# Reshaping a nanobody against a Rhizobium NIPSNAP protein

The target, a NIPSNAP family protein from Rhizobium (possibly a single domain of it): MITCHLRYIIDAYKIAEFEDYARRWIPIVNRMGGTHHGYFLPSEGASNVAVALFSFPSFTAYEAYRNRMAADAECQATLELEAKNRSIISYERSFMRPVLG

The starting binder, a 118-residue nanobody: QVQLQESGGGLVQAGGSLRLSCAASAALSGFVLVGWYRQAPGKERAAAAAASGSGDTDAADSVKGRFTISRDNAKNTVYLQMNSLKPEDTAVYYCAADGSRRLGGRYWGQGTQVTVSS

Folding the sequences together gives this model.
Amino acid sequence: MITCHLRYIIDAYKIAEFEDYARRWIPIVNRMGGTHHGYFLPSEGASNVAVALFSFPSFTAYEAYRNRMAADAECQATLELEAKNRSIISYERSFMRPVLG
Amino acid sequence: QVQLQESGGGLVQAGGSLRLSCAASAALSGFVLVGWYRQAPGKERAAAAAASGSGDTDAADSVKGRFTISRDNAKNTVYLQMNSLKPEDTAVYYCAADGSRRLGGRYWGQGTQVTVSS
């Protein structure tokens, strides 16, 4: 089991656009063999930092997800919408070993 | 920008071995995940093996125990050791890498043909 951690620097004036992006992405990960643990948006603290966490059984399962994204119409539409909105300024991707219970 | 170049493909008899190489034009330390994919004729491209930046590796069930991915950060090269090859391993093999920040996104090599004859 591996967990993909995404730390986003977002445009604080475009949090609604980022939330829409996040709501679209959660079911995509879940139907592509992953388990999405959610997006975590600013509440108290830095107004422009968000985090997403999702897990796959293995790195090769994660790679299969990345490959399926390229041919999936919903993924491409979501990425195109974000490219237009530009709610994400930058991001960092990393992998973690989960302890979930 | 970042370029990945595969080599080491070719024709091999069943039961044989091949070692694929993937040379990166940027330091491997900038990638959080590197992997090998393969695409057999008429099939979707599928992940075969992957390695994290920390050195953790895994392989798809269909090749587990036969294929081993490794990375050499000093040479900026990712390897796929393929043993006990079967005709169903015939495919174009692609190297892929994911960046963390400045190298964010996914990079693909051009592919190298592996043909396993019975």

The site combined a helical face of the target, including F59, T60, Y62, E63, R66 and N67, with a strand carrying Y91, E92, R93 and F95. The nanobody's CDR2 and framework met the helix, CDR3 reached the strand, and CDR1 touched both. Residues are numbered sequentially along each chain, rather than by an antibody scheme.

All structures and effects here came from a prediction model and may not reflect real binding. Each step made two substitutions in the baseline, the best design up to that point.

## The helical face and the loops around it

Predicted binding deteriorated after A50G/R106L, and the model could not place the binder reliably. The binder's A50 had rested against target F59, while its R106 had formed a salt bridge with target E63. Glycine removed a methyl group and leucine a charge, and either could have mattered. The starting design remained the baseline.

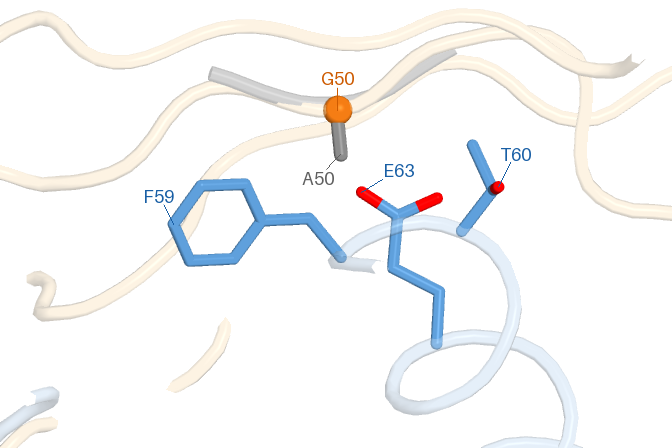
A50G near target F59, T60 and E63, with the old side chain in gray, the new one in orange and target residues in blue. Each close-up shows one of several predicted models, with close polar atoms joined by dashes; some don't hold up in repeat predictions, and the text doesn't count them.

G104F/R106L yielded a binder predicted to grip the target about as firmly as the baseline, and it was not kept. Where glycine had only grazed target Y91, F104 lay against target M69, A70, Q76 and L79. L106 gave up the E63 salt bridge but still touched target R66. Since R106L was tolerated here, A50G became the likelier culprit in the first step.

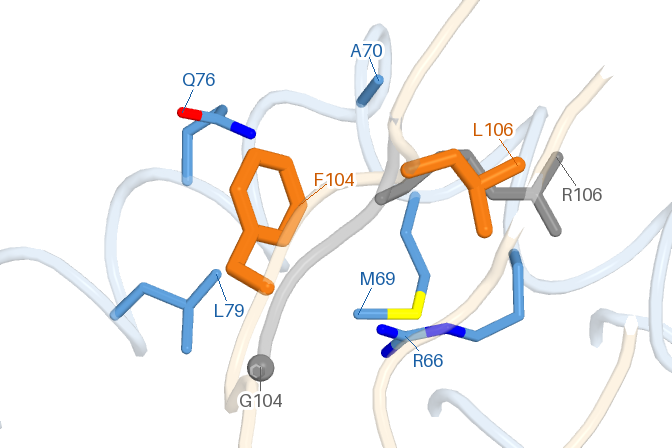
G104F/R106L with target R66, M69, A70, Q76 and L79, the old binder overlaid on the new pose.

The forecast for L33F/S52A was a large setback, with no dependable model of the complex. The binder's L33 had nestled among target F59, Y62, E63 and F95, and its S52 had also touched F59. A rigid aromatic ring may have been too bulky for that space, though the loss of the serine hydroxyl could also have contributed.

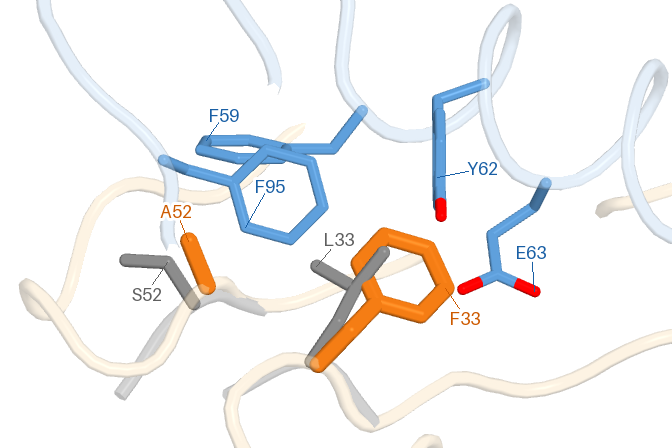
L33F/S52A overlaid on the earlier design's pose, with target F59, Y62, E63 and F95.

## CDR3 along the strand and beside R66

The G35A/L103M variant was predicted to bind better, and it became the baseline. Neither original residue had made steady contact. Now A35 touched target E63, while M103 settled against target I88 and Y91, and the backbones of binder residues 103 and 104 hydrogen-bonded to Y91. The added methyl and the flexible methionine both plausibly filled unused space.

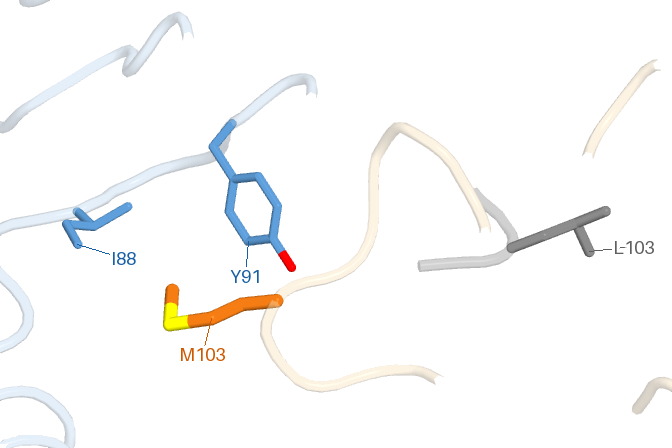
L103M with target I88 and Y91, the old binder overlaid on the new pose.

With G99D/G104V, binding was expected to increase again, and both substitutions were carried forward. D99 kept the backbone hydrogen bond that glycine had made to target R93. V104 gained a hydrophobic contact with target L79, although the loop's backbone bonds to target Y91 were lost. Replacing two glycines may also have steadied CDR3.

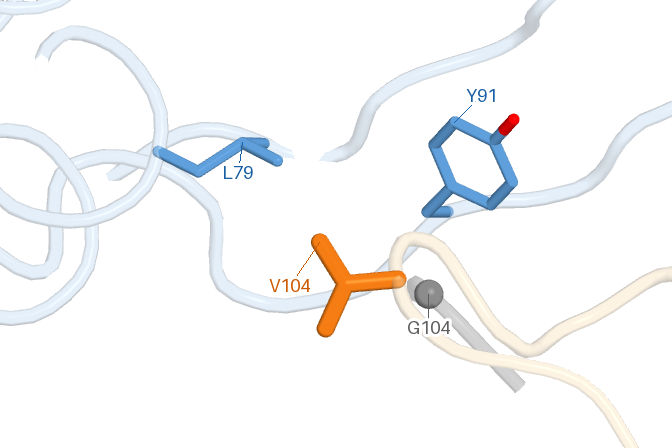
G104V with target L79 and Y91.

With S100K/V104F, the binder likely ranked alongside the baseline, which stayed in place. K100 made the same backbone-to-backbone hydrogen bond with target R93 as serine had, and gained no salt bridge to nearby target E92. F104 touched target L79 just as valine had. The larger side chains seemed to add little.

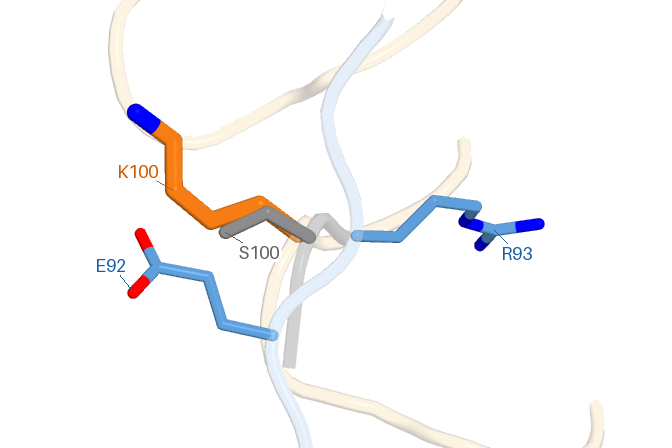
S100K with target E92 and R93.

Modelled binding improved after D98E/R106P, giving a new baseline. The binder's D98 had already formed salt bridges with target R66 and R93. The longer E98 kept both and lay more extensively against E63 and R66, despite sharing E63's charge. P106 barely reached the target, giving up arginine's salt bridge to E63 but also its likely repulsion from R66. The binder's M103 gained a backbone hydrogen bond to R66 as well, and the credit could not be divided between the substitutions.

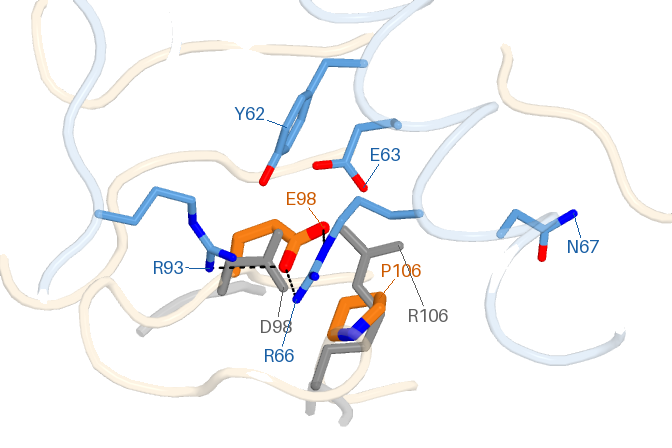
D98E/R106P with target Y62, E63, R66, N67 and R93.

G53R/S100Q produced a binder expected to hold the target more firmly, and it took over as the baseline. Q100 retained the backbone pairing with target R93, and its side chain also rested on target E92 and hydrogen-bonded to it. Glutamine's amide is a natural donor for a carboxylate. R53, like the glycine before it, made no steady contact, so any contribution from it went unexplained.

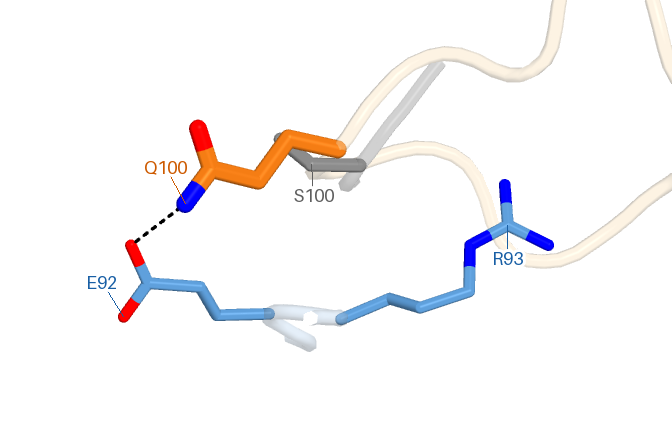
S100Q with target E92 and R93.

Q100S/P106L was a predicted setback and was dropped. Returning to serine preserved the backbone bond to target R93 but erased the contacts with target E92. L106, much like proline, only skimmed the helix. This supported a useful role for glutamine, without separating it from the loss of proline's rigidity.

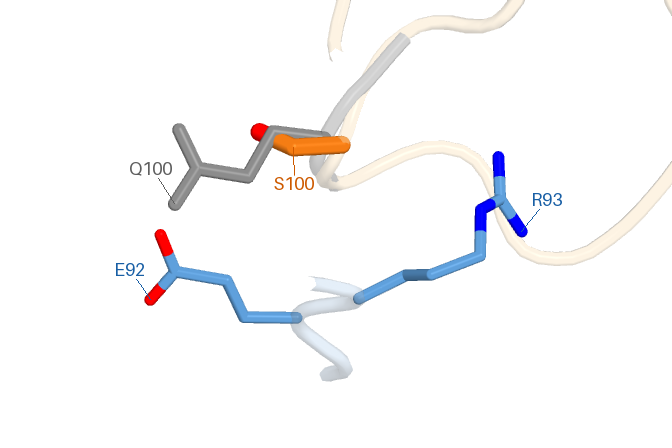
Q100S with target E92 and R93.

The D56P/D99Y variant was also predicted to bind worse. P56 brushed target F59 as lightly as aspartate had, and Y99 kept the backbone bond to target R93. The contacts did not explain the decline.

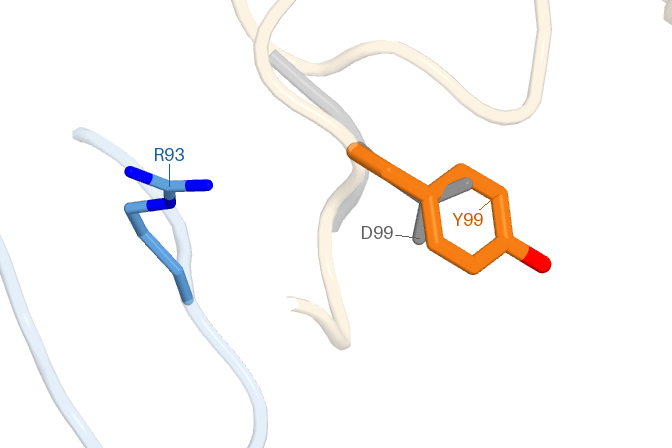
D99Y with target R93.

## The F59 patch and its neighbours

With L33E/D99E, binding was expected to fall sharply, and no trustworthy pose emerged. The binder's residue 99 had bonded to target R93 through its backbone, which glutamate could in principle still do. L33E looked more disruptive, since it put a negative charge where leucine had sat among the target's aromatic rings, right next to the acidic E63.

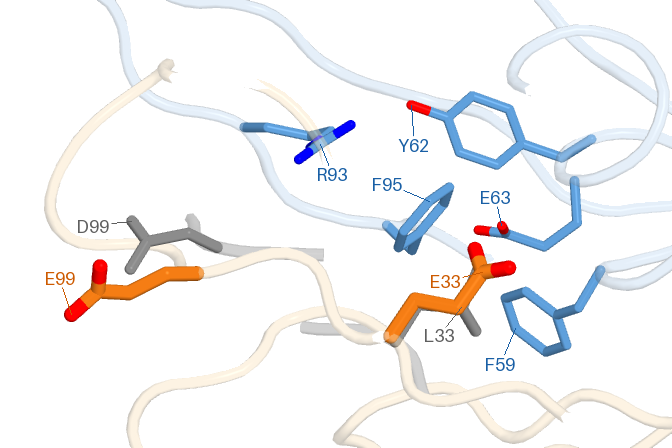
L33E/D99E overlaid on the earlier design's pose, with target F59, Y62, E63, R93 and F95.

S52L/R101K likely put the binder far below the baseline. L52 reached target F95 as well as F59, but the binder's L33 lost touch with F59 and its D58 lost a hydrogen bond to target T60. Residue 101 was marginal to the interface as either arginine or lysine. The larger residue at 52 may have gained its contact by displacing more valuable ones.

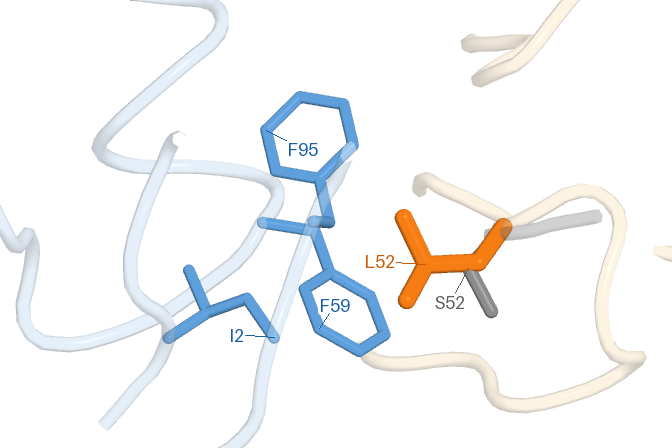
S52L with target I2, F59 and F95.

Computed binding declined after D99Y/V104I. Y99 again kept the backbone bond to target R93, and I104 made a backbone hydrogen bond to target R66, which valine by then only grazed. The loop regained backbone bonds to target Y91, but the binder's Q100 lost its hold on target E92. That loss may have outweighed the gains, though D99Y had now featured in two declines and was also suspect.

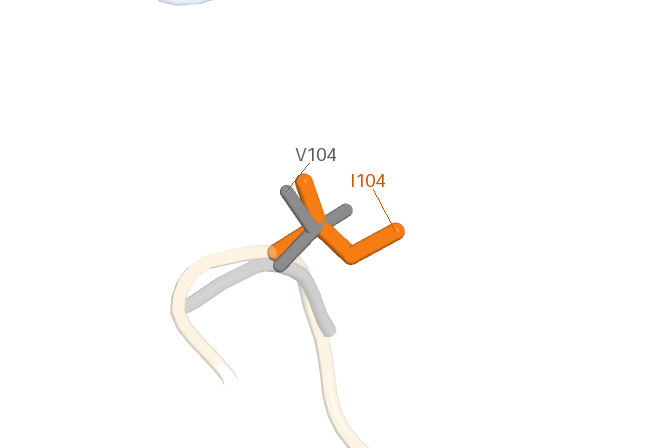
V104I, with no target residue close enough to be drawn.

D58Y/E98Q gave a binder predicted to grip far less firmly, with no convincing placement on the target. The binder's D58 had hydrogen-bonded to the backbone of target F59 and T60 and to the T60 side chain. A short carboxylate suits the exposed backbone amides at the start of a helix, an arrangement tyrosine could hardly copy. Q98 simultaneously removed the charge that had paired with target R66 and R93.

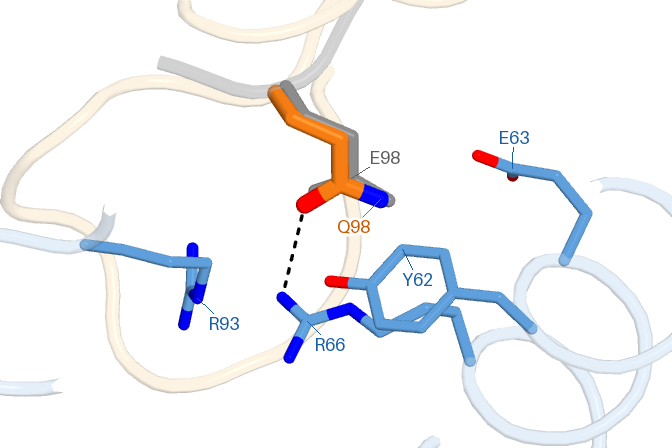
E98Q with target Y62, E63, R66 and R93.

S52D/D58E amounted to a large predicted setback. E58 hydrogen-bonded to target S58 and the F59 backbone but lost both bonds to T60, suggesting that the right charge was not enough without the right length. D52 still touched target F59, but set a charge against its nonpolar ring.

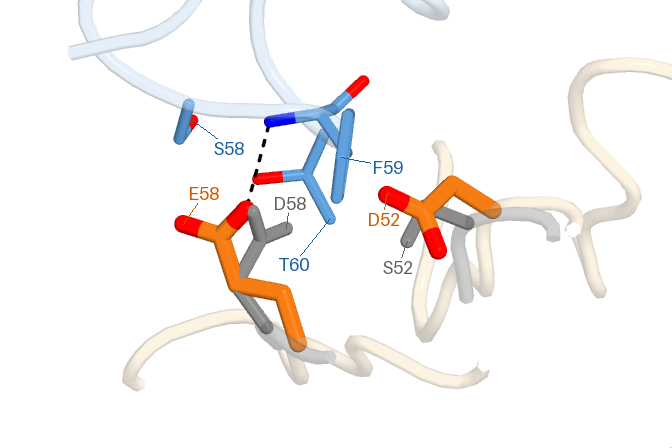
S52D/D58E with target S58, F59 and T60.

The S52R/G105E variant was modelled as binding much worse. R52 stayed against target F59 and added a hydrogen bond to the backbone of target F95, while E105, like glycine, hardly met target R66. Meanwhile the binder's V32 lost contact with target R93, and its D58 lost contact with S58 and the T60 backbone. As with leucine, a large residue at 52 seemed to unsettle its neighbours.

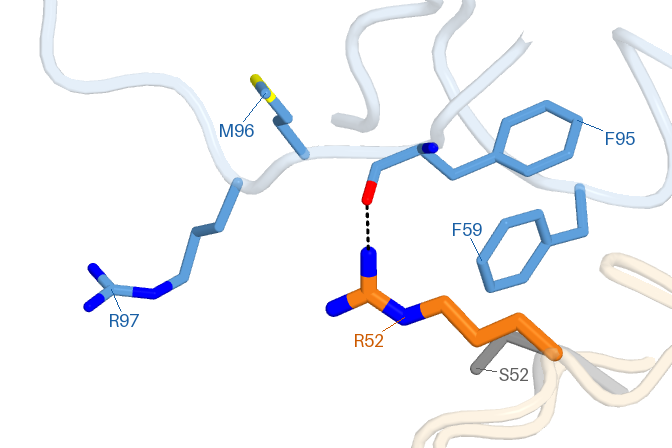
S52R with target F59, F95, M96 and R97.

With D58L/R101W, binding was expected to drop steeply, and the binder shifted on the target. L58 traded aspartate's hydrogen bonds for nonpolar contacts with target I2, F59 and F95. W101 lay against target I89 and S90, whereas arginine had only skimmed Y91 and E92. The binder's V32 left target R93 and F95, and its L33 left F59. The new hydrophobic contacts apparently could not replace the original arrangement.

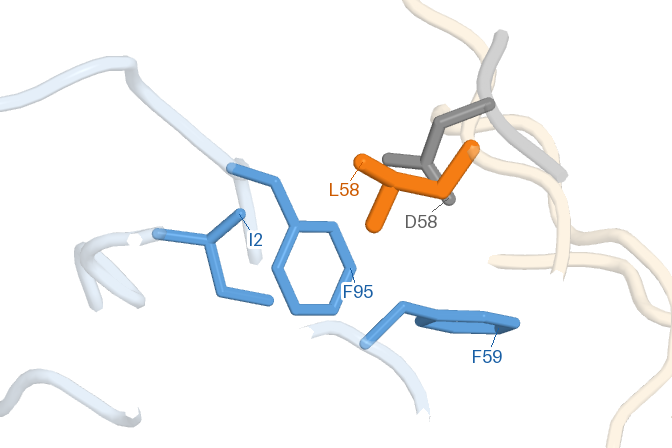
D58L with target I2, F59 and F95, the old binder overlaid on the new pose.

D58K/E98T likely ranked far below the baseline, and the model settled on no reliable pose. Lysine could not accept the hydrogen bonds that the binder's D58 had received from target F59 and T60. Threonine was short and uncharged where E98 had bridged target R66 and R93. Both acids were again removed together, so their separate costs stayed unknown.

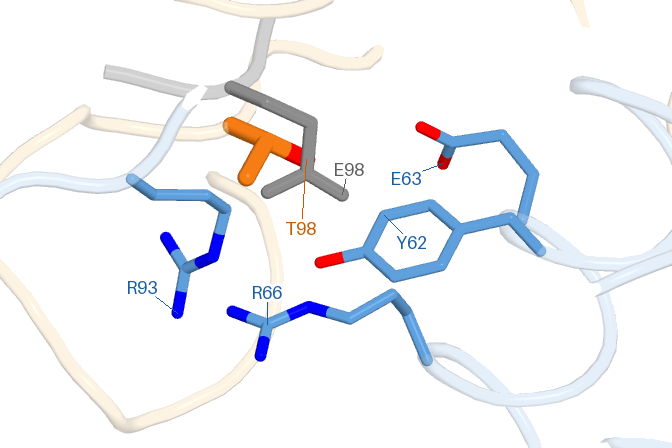
E98T with target Y62, E63, R66 and R93.

Predicted binding deteriorated greatly after L33I/P106E. I33 touched the same target residues as leucine, F59, Y62, E63 and F95, though its different branching may have fitted less well. E106 replaced a barely engaged proline with a negative charge near target E63, and the binder's E98 lost its close fit against that residue. Repulsion was a plausible cause, but neither substitution was tried alone.

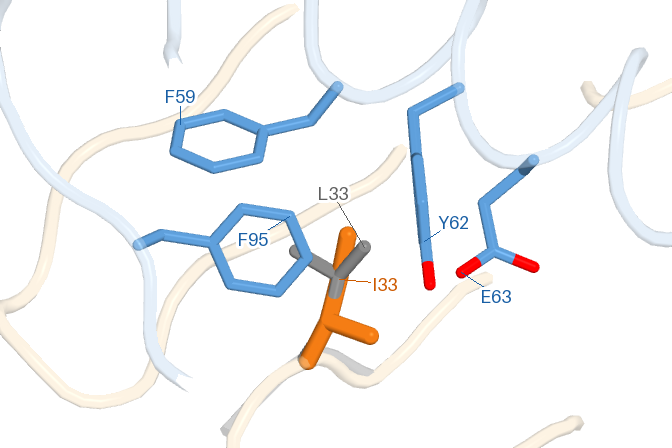
L33I with target F59, Y62, E63 and F95.

## The whole interface

The best design overall was the baseline established by G53R/S100Q. It carried G35A/G53R/D98E/G99D/S100Q/L103M/G104V/R106P and was predicted to bind far better than the starting nanobody, with a confidently modelled interface.

Its sequence: QVQLQESGGGLVQAGGSLRLSCAASAALSGFVLVAWYRQAPGKERAAAAAASRSGDTDAADSVKGRFTISRDNAKNTVYLQMNSLKPEDTAVYYCAAEDQRRMVGPYWGQGTQVTVSS

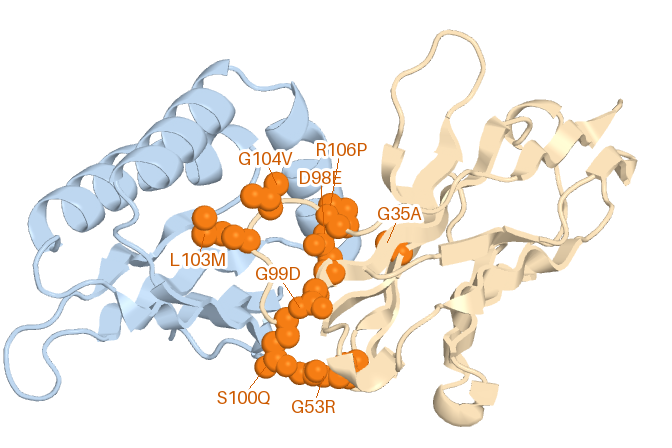
The final complex, with the target in pale blue, the binder in pale orange and side chains that differ from the start as orange spheres.

Around target F59, the predictions favored keeping the binder's L33 among the aromatic rings, the small A50 and S52 beside F59, and the short, acidic D58 at the start of the helix. Every variant that altered one of these fared worse, though always with a second substitution present. The binder's Y37 and R45 supplied hydrogen bonds to target E63 and N67 and were never varied, and a small A35 added contact with E63.

In CDR3, the predictions favored glutamate at 98 between target R66 and R93, backbone hydrogen bonds to R93 from D99, Q100 and R102, glutamine at 100 for target E92, and a flexible, hydrophobic methionine at 103 against target I88 and Y91. V104 and P106 belonged to the best combination but made little direct contact in it.

The predictions argued against bulk or charge at binder positions 33 and 52, losing the acids at 58 and 98, tyrosine at 99, and a further negative charge near target E63. Extra contacts were a poor trade when they came with the loss of the existing hold on target F59, T60 and R93.